Interviewer: What is the target?

Designer: It is an AraC family ligand binding domain-containing protein from Mycobacterium tuberculosis, possibly just one domain of it. The binder is a nanobody.

Interviewer: Here is the target sequence: MSENSHHRLATTSLTLPPGARIERHRHPSHQIVYPSAGAVSVTTHAGTWITPVNRAIWIPAGCWHQHKFHGHTQFHGVALDPQRYRGGPATPTVLAVNPLMRELIIACSVSYTHL

And here is the starting nanobody: QVQLQESGGGLVQAGGSLRLSCAASGNILKYRPTGWYRQAPGKERELVAGILPDGIKIYADSVKGRFTISRDNAKNTVYLQMNSLKPEDTAVYYCAVAKYRGSFDADGMEYWGQGTQVTVSS

The predicted pose of the binder on its target:
């Protein structure tokens, strides 16, 4: 039971109702967190970042974090393998999301959703 | 096709605890998002807690720190541990299994249990 909670995070797209939050967790992949609708806050030891639809959060592999969702949220989590994607910030970092990046994040996360 | 059966509801005094169980008739819980919802009289059904196939847990802000969702894949069962219960937690509690796309809106659920009553007296 508990060992399965540490499996690799999948790239995913998730619709969340107002007031939902994802409990504190960590995973071995890097993650880009992006709300295509609504807003998400990410809390780590170093602080809390809140992103609207024109921002994303980079979360390095192994970093403990939690999410809180504000309003109806279309959540996109892109999981990146640190062995394939070396580099990137060592700490949680806000990223600007231009229109091309927005469409790439959405397309990537939707393509990995199970049918 | 898939049947969900809730158990563990009842009457409890404020400050008390209950543990709800939801047994699935198929090996579905390891592949699909699963959630607990509640509906008080005259109110809409609302998310209480959810668990993803990879084990990530989601909670409504109203139950933060008081409720814990868990899953036993070997028993095809999901649980809701409810501590520090308040009268406003009084509701029928339902377990549900999401469609594949991973929505926790109530209309994104494919299978629902019959519900179990939780009543918290002051």
């Amino acid at each position: 039971m508990s060992e399965n909670s540490h499996h690799r995070l999948a790239t995913t797209s998730l619709t969340l109702p107002p007031g939902a939050r994802i409990e504190r967790h960590r995973h071995p992949s890097h993650q880009i967190v992006y709300p295509s609708a609504g807003a998400v806050s990410v809390t780590t030891h170093a602080g809390t970042w809140i992103t609207p639809v024109n921002r994303a959060i980079w979360i390095p592999a192994g970093c403990w974090h939690q999410h809180k969702f504000h309003g109806h949220t279309q959540f996109h989590g892109v999981a990146l393998d640190p062995q394939r994607y070396r580099g990137g910030p060592a700490t949680p970092t806000v990223l600007a999301v231009n229109p091309l990046m927005r469409e790439l994040i959405i397309a990537c996360s939707v393509s990995y959703t199970h049918l | 096709q898939v049947q969900l059966q809730e158990s563990g509801g009842g009457l409890v005094q404020a400050g008390g605890s209950l543990r709800l169980s939801c047994a699935a008739s198929g090996n579905i819980l390891k592949y699909r998002p699963t959630g607990w919802y509640r509906q008080a009289p005259g109110k809409e059904r609302e998310l209480v807690a959810g668990i993803l196939p990879d084990g990530i847990k989601i909670y409504a802000d109203s139950v933060k720190g008081r409720f814990t969702i868990s899953r036993d894949n070997a028993k095809n069962t999901v649980y809701l541990q409810m501590n520090s219960l308040k009268p406003e937690d009084t509701a029928v509690y339902y377990c549900a299994v999401a469609k594949y796309r991973g929505s926790f809106d109530a209309d994104g659920m494919e299978y629902w249990g019959q519900g179990t009553q939780v009543t918290v007296s002051s």

Where do they meet?

Designer: Mainly along the target's strands around L14 to L16 and G19 to I22, and the adjoining loops. Numbering runs sequentially along each chain, without an antibody scheme. The nanobody's CDR2 lies along target R21 to H25, while its CDR3 meets target T15, L16 and H114. The structures and the direction of every binding change are computed, with no measurement to confirm them. Each mutant is compared with the reference, the best design so far.

Interviewer: Does Y100->G/R101->Y/F104->S, in CDR3, weaken the hold on the target?

Designer: Yes, the predicted hold is greatly reduced. In the reference, Y100 rests against target H114, R101 grazes it, and F104 touches target L16 while making a backbone hydrogen bond with T15. The mutant has no reliable bound arrangement. Losing those aromatic rings may matter, but the mutations cannot be judged separately.

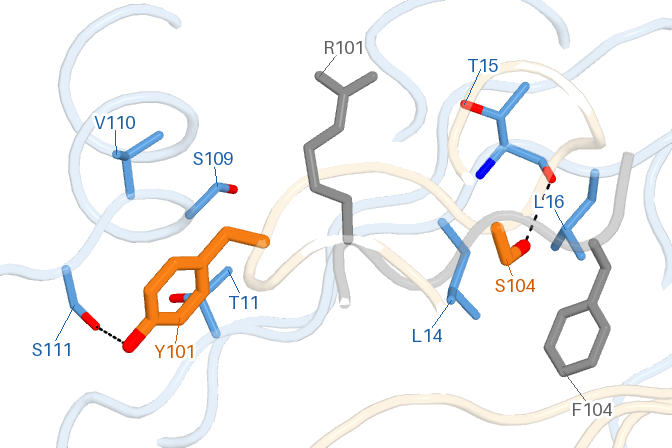
R101->Y/F104->S near target L14, T15 and L16, with old side chains gray, new ones orange and target residues blue. Here and below, any dashes link polar atoms that lie close in one sampled model; the text counts only contacts that most of the models share.

Interviewer: How does L52->F, in CDR2, change affinity?

Designer: It is predicted to lower it. Both side chains touch target L14, but the nanobody's I56 loses target I22, even as D105 gains contact with target T15. The bulkier ring may unsettle its CDR2 neighbours. Leucine stays.

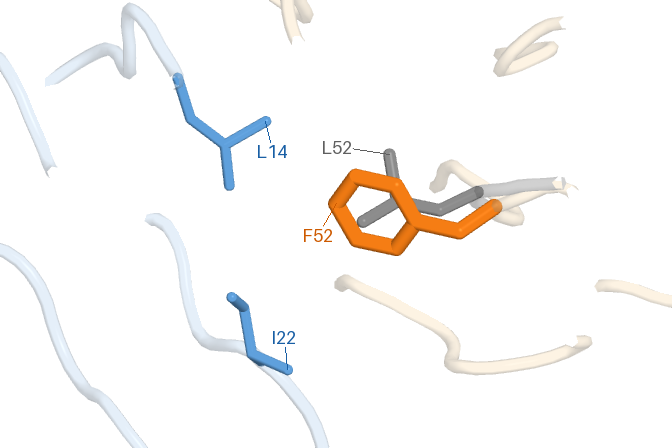
L52->F beside target L14 and I22.

Interviewer: Would D105->E, in CDR3, be a gain or a loss for binding?

Designer: A predicted gain, so it becomes the reference. Aspartate only skims target T15, L16, P17 and H72. Glutamate settles against T15, L16 and P17 and hydrogen bonds to H72. Its extra methylene probably lets the same acidic group reach the histidine.

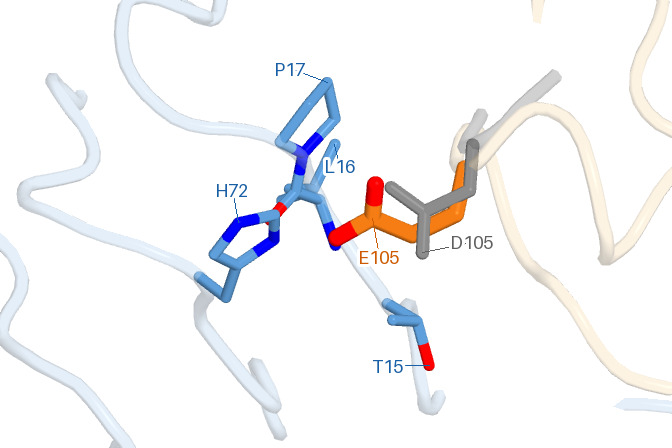
D105->E among target T15, L16, P17 and H72.

Interviewer: So if I introduce I56->N in CDR2, does binding go down?

Designer: Yes, it drops in the prediction, and isoleucine stays. Isoleucine lies against target I22 and H25, whereas asparagine merely brushes H25. The nanobody's F104 also loses target L16. A polar amide seems a poor substitute for hydrocarbon on this patch.

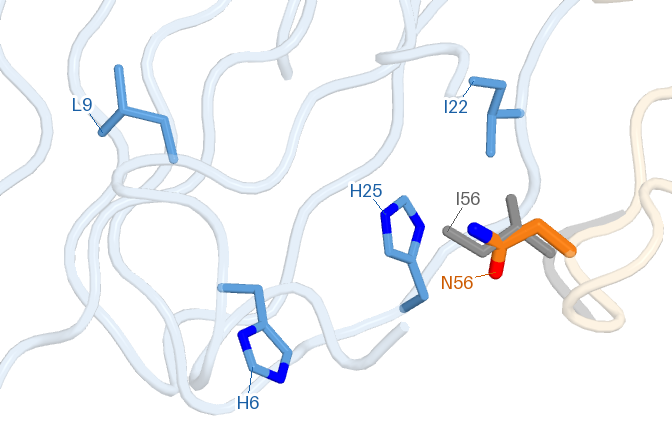
I56->N near target I22 and H25.

Interviewer: How would you describe the impact of G55->Y, next door?

Designer: Negligible, by the prediction. Neither residue keeps a lasting contact with the target. The nanobody's D54 gains a hydrogen bond to the backbone of target A10, and I56 reaches target L9, but these bring no evident benefit. The reference stands.

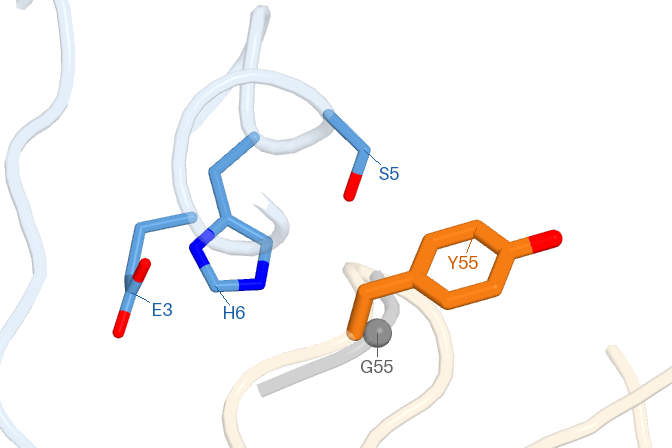
G55->Y with target E3, S5 and H6.

Interviewer: Would the D54->N mutant, also in CDR2, bind less well than the reference?

Designer: No, it is expected to bind about as well. Aspartate lightly brushes target S5 and R8 to A10, and asparagine has no stable partner. The nanobody's R101 gains a hydrogen bond to the backbone of target T113, while K57 loses its backbone bond with target E23 and I58 loses target I22. The charge seems dispensable, though the mutation is not kept.

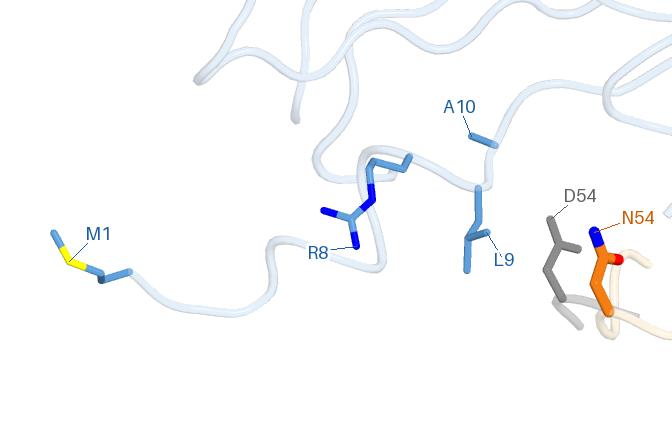
D54->N near target R8, L9 and A10.

Interviewer: Does Y100->H/G102->Y/E105->S, in CDR3, loosen the hold?

Designer: Yes, the modelled hold is much weaker, so none is carried forward. Histidine at 100 gives up the contact with target H114. Tyrosine at 102 keeps glycine's backbone bond with target T15 and adds contact with L14. Serine at 105 loses the bond to target H72 and only skims T15. This mutant alone cannot apportion the loss.

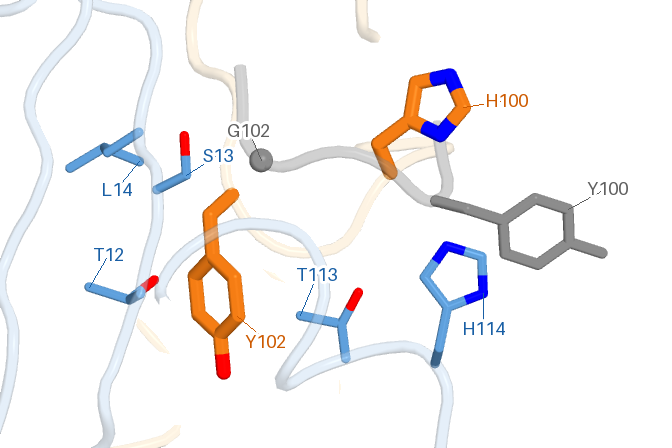
Y100->H/G102->Y near target L14, T113 and H114.

Interviewer: What does G55->D, in CDR2, do to affinity?

Designer: It probably leaves it unchanged, according to the prediction, and glycine stays. Like glycine and tyrosine, aspartate finds no lasting partner on the target, which suggests that this position contributes little directly.

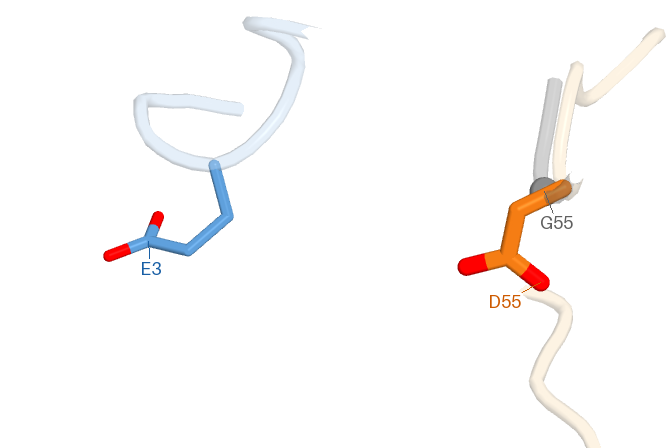
G55->D with target E3.

Interviewer: Is E105->W a gain or a loss?

Designer: A large predicted loss. Tryptophan spreads over target L16, P17, P18 and H72, but gives up glutamate's contact with T15 and its hydrogen bond to H72. A broad ring apparently cannot replace that polar interaction, so glutamate stays.

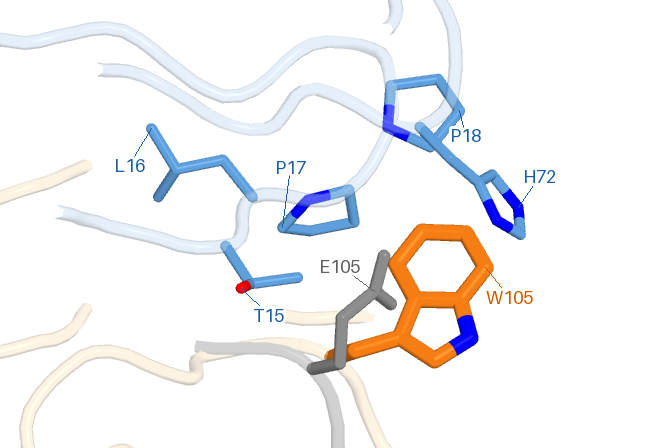
E105->W beside target T15, L16, P17, P18 and H72.

Interviewer: If I introduce E105->S alone, does binding fall?

Designer: Yes, predicted binding falls steeply. Serine only grazes target T15, leaving L16, P17 and H72 behind, and the nanobody's K57 loses its backbone bond with target E23. Serine is presumably too short. This mutation could by itself account for the loss in Y100->H/G102->Y/E105->S.

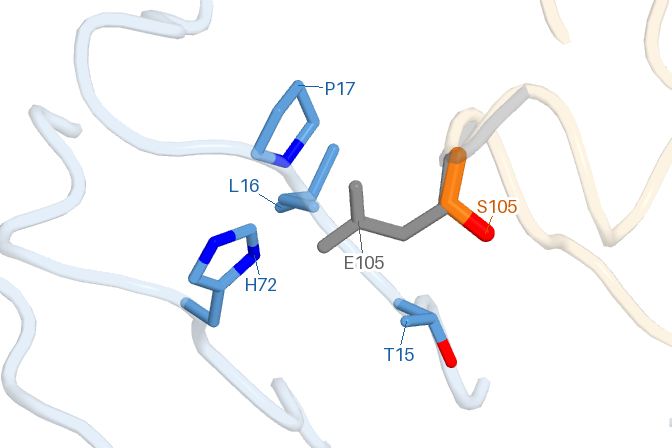
E105->S near target T15, L16, P17 and H72.

Interviewer: And what is the impact of G102->Y alone?

Designer: Positive in the prediction, and this is the new reference. The backbone bond with target T15 remains, and the ring now lies against target L14, T113 and H114, which glycine has no side chain to cover. The nanobody's S103 also gains contact with target T15. A mutation from a losing combination can still help on its own.

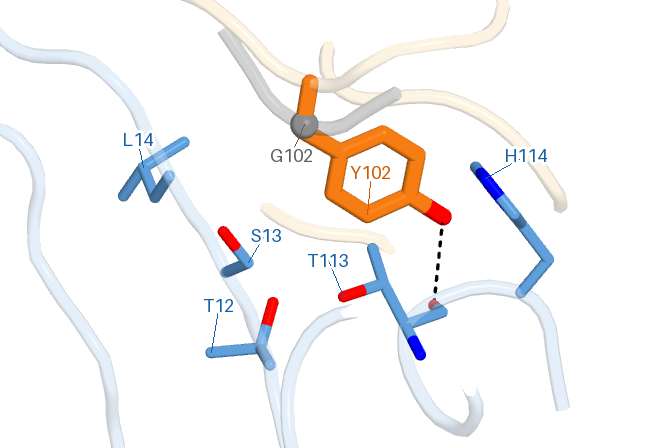
G102->Y beside target L14, T113 and H114.

Interviewer: Would S103->T, in CDR3, bind less well than that reference?

Designer: No, about as well, as modelled. Serine rests on target T15, while threonine lightly touches L14 and T15, and the nanobody's E105 gains contact with target L16. Either small hydroxyl side chain seems acceptable, and the reference keeps serine.

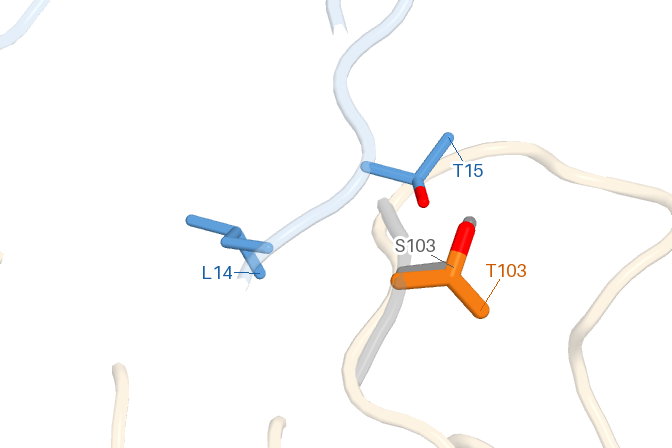
S103->T near target L14 and T15.

Interviewer: Does F104->W reduce the hold on the target?

Designer: Yes, the computed hold is sharply reduced. Phenylalanine touches target L14 and L16. Tryptophan keeps the backbone bond with T15 but loses both leucines, and the nanobody's S103 comes away from target T15. The larger ring probably fits this hydrophobic spot badly, so phenylalanine stays.

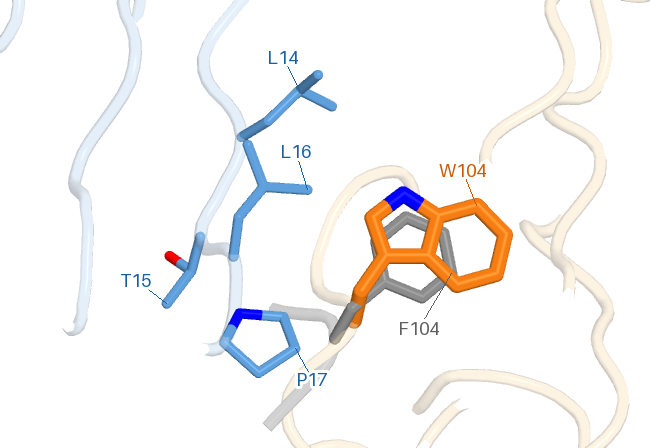
F104->W near target L14, T15 and L16.

Interviewer: How does S103->L change affinity?

Designer: It is predicted to lower it greatly. Serine sits against target T15, but with leucine no dependable complex emerges, so there are no new contacts to read. Since threonine is tolerated, leucine may be too bulky or too nonpolar here.

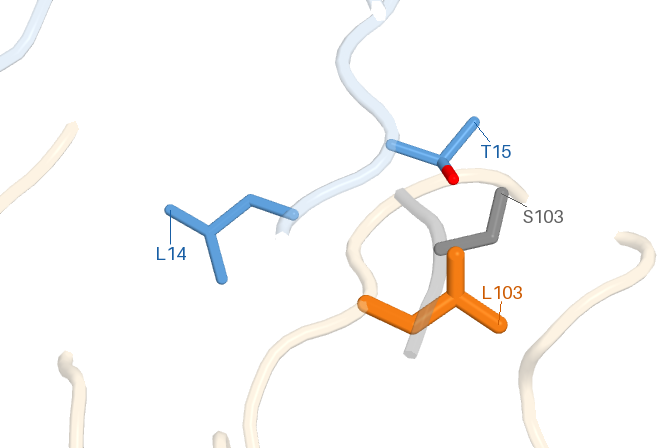
S103->L near target L14 and T15.

Interviewer: Would Y102->S be a gain or a loss?

Designer: A loss, as predicted. Serine retains target L14 and the backbone bond with T15, but not T113 or H114, and the nanobody's S103 loses its contact with target T15. Together with glycine, this suggests that tyrosine's advantage lies in reaching the target's C-terminal end. Tyrosine stays.

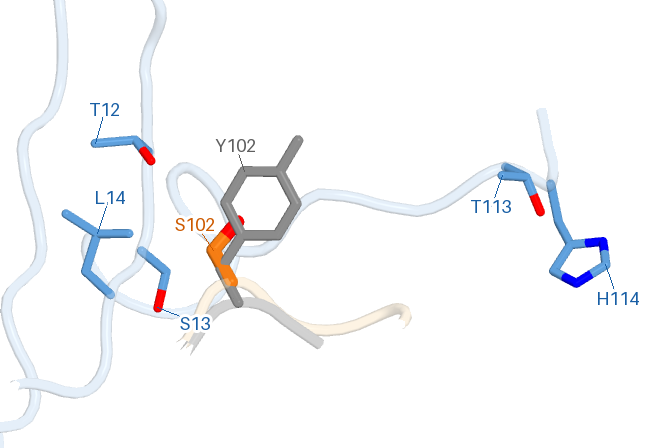
Y102->S near target L14, T113 and H114.

Interviewer: So with I56->L, does binding go down?

Designer: No, predicted binding holds steady, and the reference stands. Leucine covers target I22 and H25 as isoleucine does, although the nanobody's S103 loses target T15. Set beside asparagine, this suggests that hydrophobic character matters more here than the exact branching.

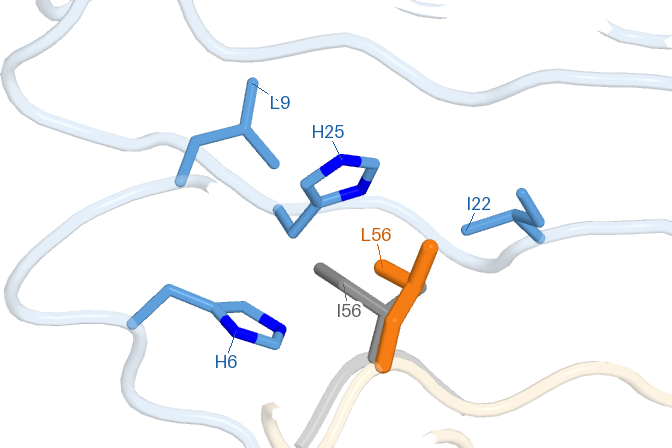
I56->L beside target I22 and H25.

Interviewer: How would you describe the effect of E105->T?

Designer: Strongly negative, by the prediction. Threonine still touches target P17, but the hydrogen bond to H72 is gone, and the nanobody's S103 loses target T15. Aspartate, tryptophan, serine and threonine all lack that bond and all fare worse than glutamate, which points to its combination of reach and polarity.

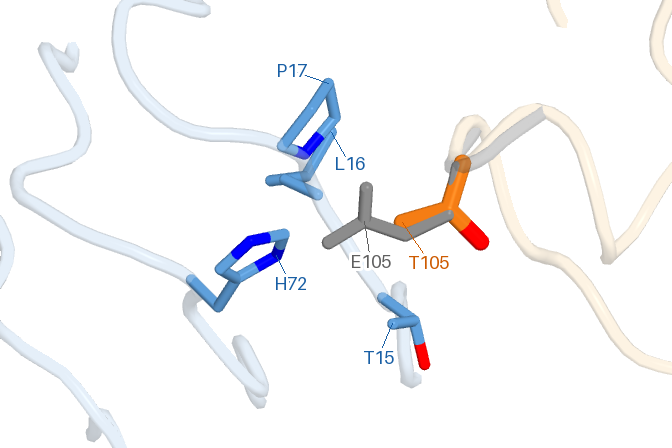
E105->T near target P17 and H72.

Interviewer: Would L52->A/Y100->P/S103->I bind less well than the reference?

Designer: Yes, it is expected to bind far less well, and it is set aside. In the reference, L52 touches target L14, Y100 lies against target H114 and bonds to it through the backbone, and S103 meets target T15. The mutant has no trustworthy placement. Alanine removes hydrophobic surface, proline constrains the backbone and isoleucine adds bulk, so any of them could contribute.

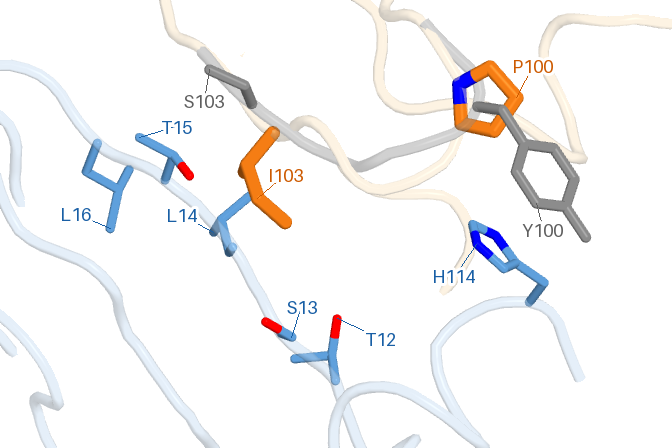
Y100->P/S103->I near target L14, T15 and H114, with the mutant laid onto the earlier design's pose.

Interviewer: Does Y59->S/K99->V/S103->T, spanning CDR2 and CDR3, weaken the hold?

Designer: No, the predicted hold becomes firmer, and all three are kept. Serine at 59 preserves tyrosine's backbone bond with target R21 and its contact with E23, and adds a further hydrogen bond to R21. Position 99 has no lasting target contact as lysine or valine. Threonine at 103 now hydrogen bonds to the backbone of target T15, and the nanobody's E105 gains target L16. The new bonds may help, but S103->T alone makes little difference and the others are not isolated, so no single mutation gets the credit.

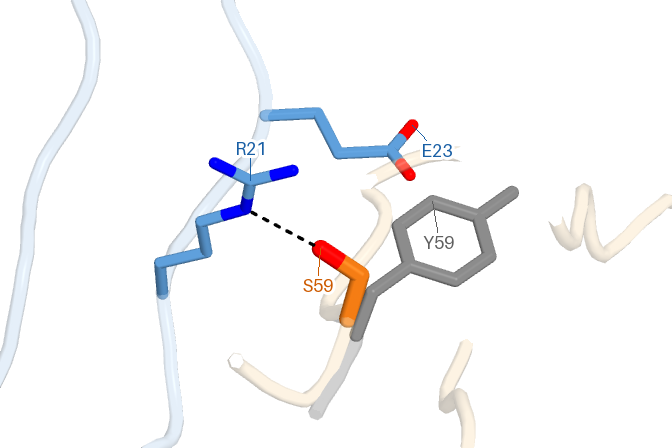
Y59->S beside target R21 and E23.

Interviewer: Which design comes out best overall?

Designer: That one, carrying Y59->S/K99->V/G102->Y/S103->T/D105->E. It is predicted to bind far better than the start, with a confidently modelled interface.

Its sequence is: QVQLQESGGGLVQAGGSLRLSCAASGNILKYRPTGWYRQAPGKERELVAGILPDGIKISADSVKGRFTISRDNAKNTVYLQMNSLKPEDTAVYYCAVAVYRYTFEADGMEYWGQGTQVTVSS

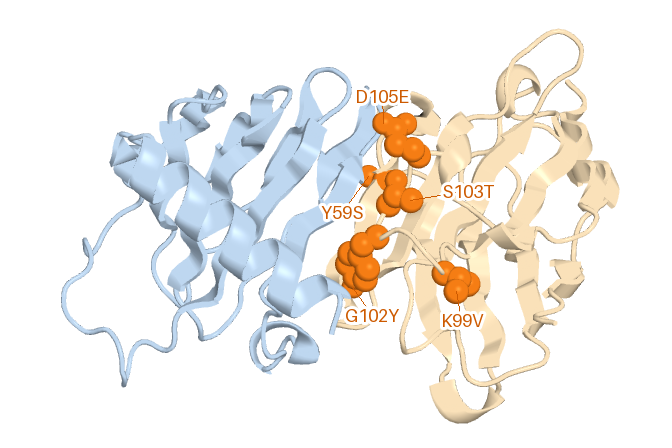
The final complex, with the target pale blue, the nanobody pale orange and side chains that differ from the start as orange spheres.

Interviewer: What does this target want from a binder?

Designer: The predictions favor backbone pairing on two fronts: nanobody residues 57, 59 and 61 with target E23, R21 and G19, and nanobody residues 102 and 104 with target T15.

In CDR3, they favor glutamate at 105 to reach target H72, tyrosine at 102 to span target L14 and T113, phenylalanine at 104 against target L14, and a small hydroxyl side chain at 103. In CDR2, they favor leucine at 52 against target L14, and isoleucine or leucine at 56 over target I22 and H25. Serine at 59 is supported only in combination, and positions 54 and 55 appear forgiving.

They argue against larger rings at 52 and 104, asparagine at 56, leucine at 103, a small residue at 102, and replacing glutamate at 105 with something shorter or with tryptophan.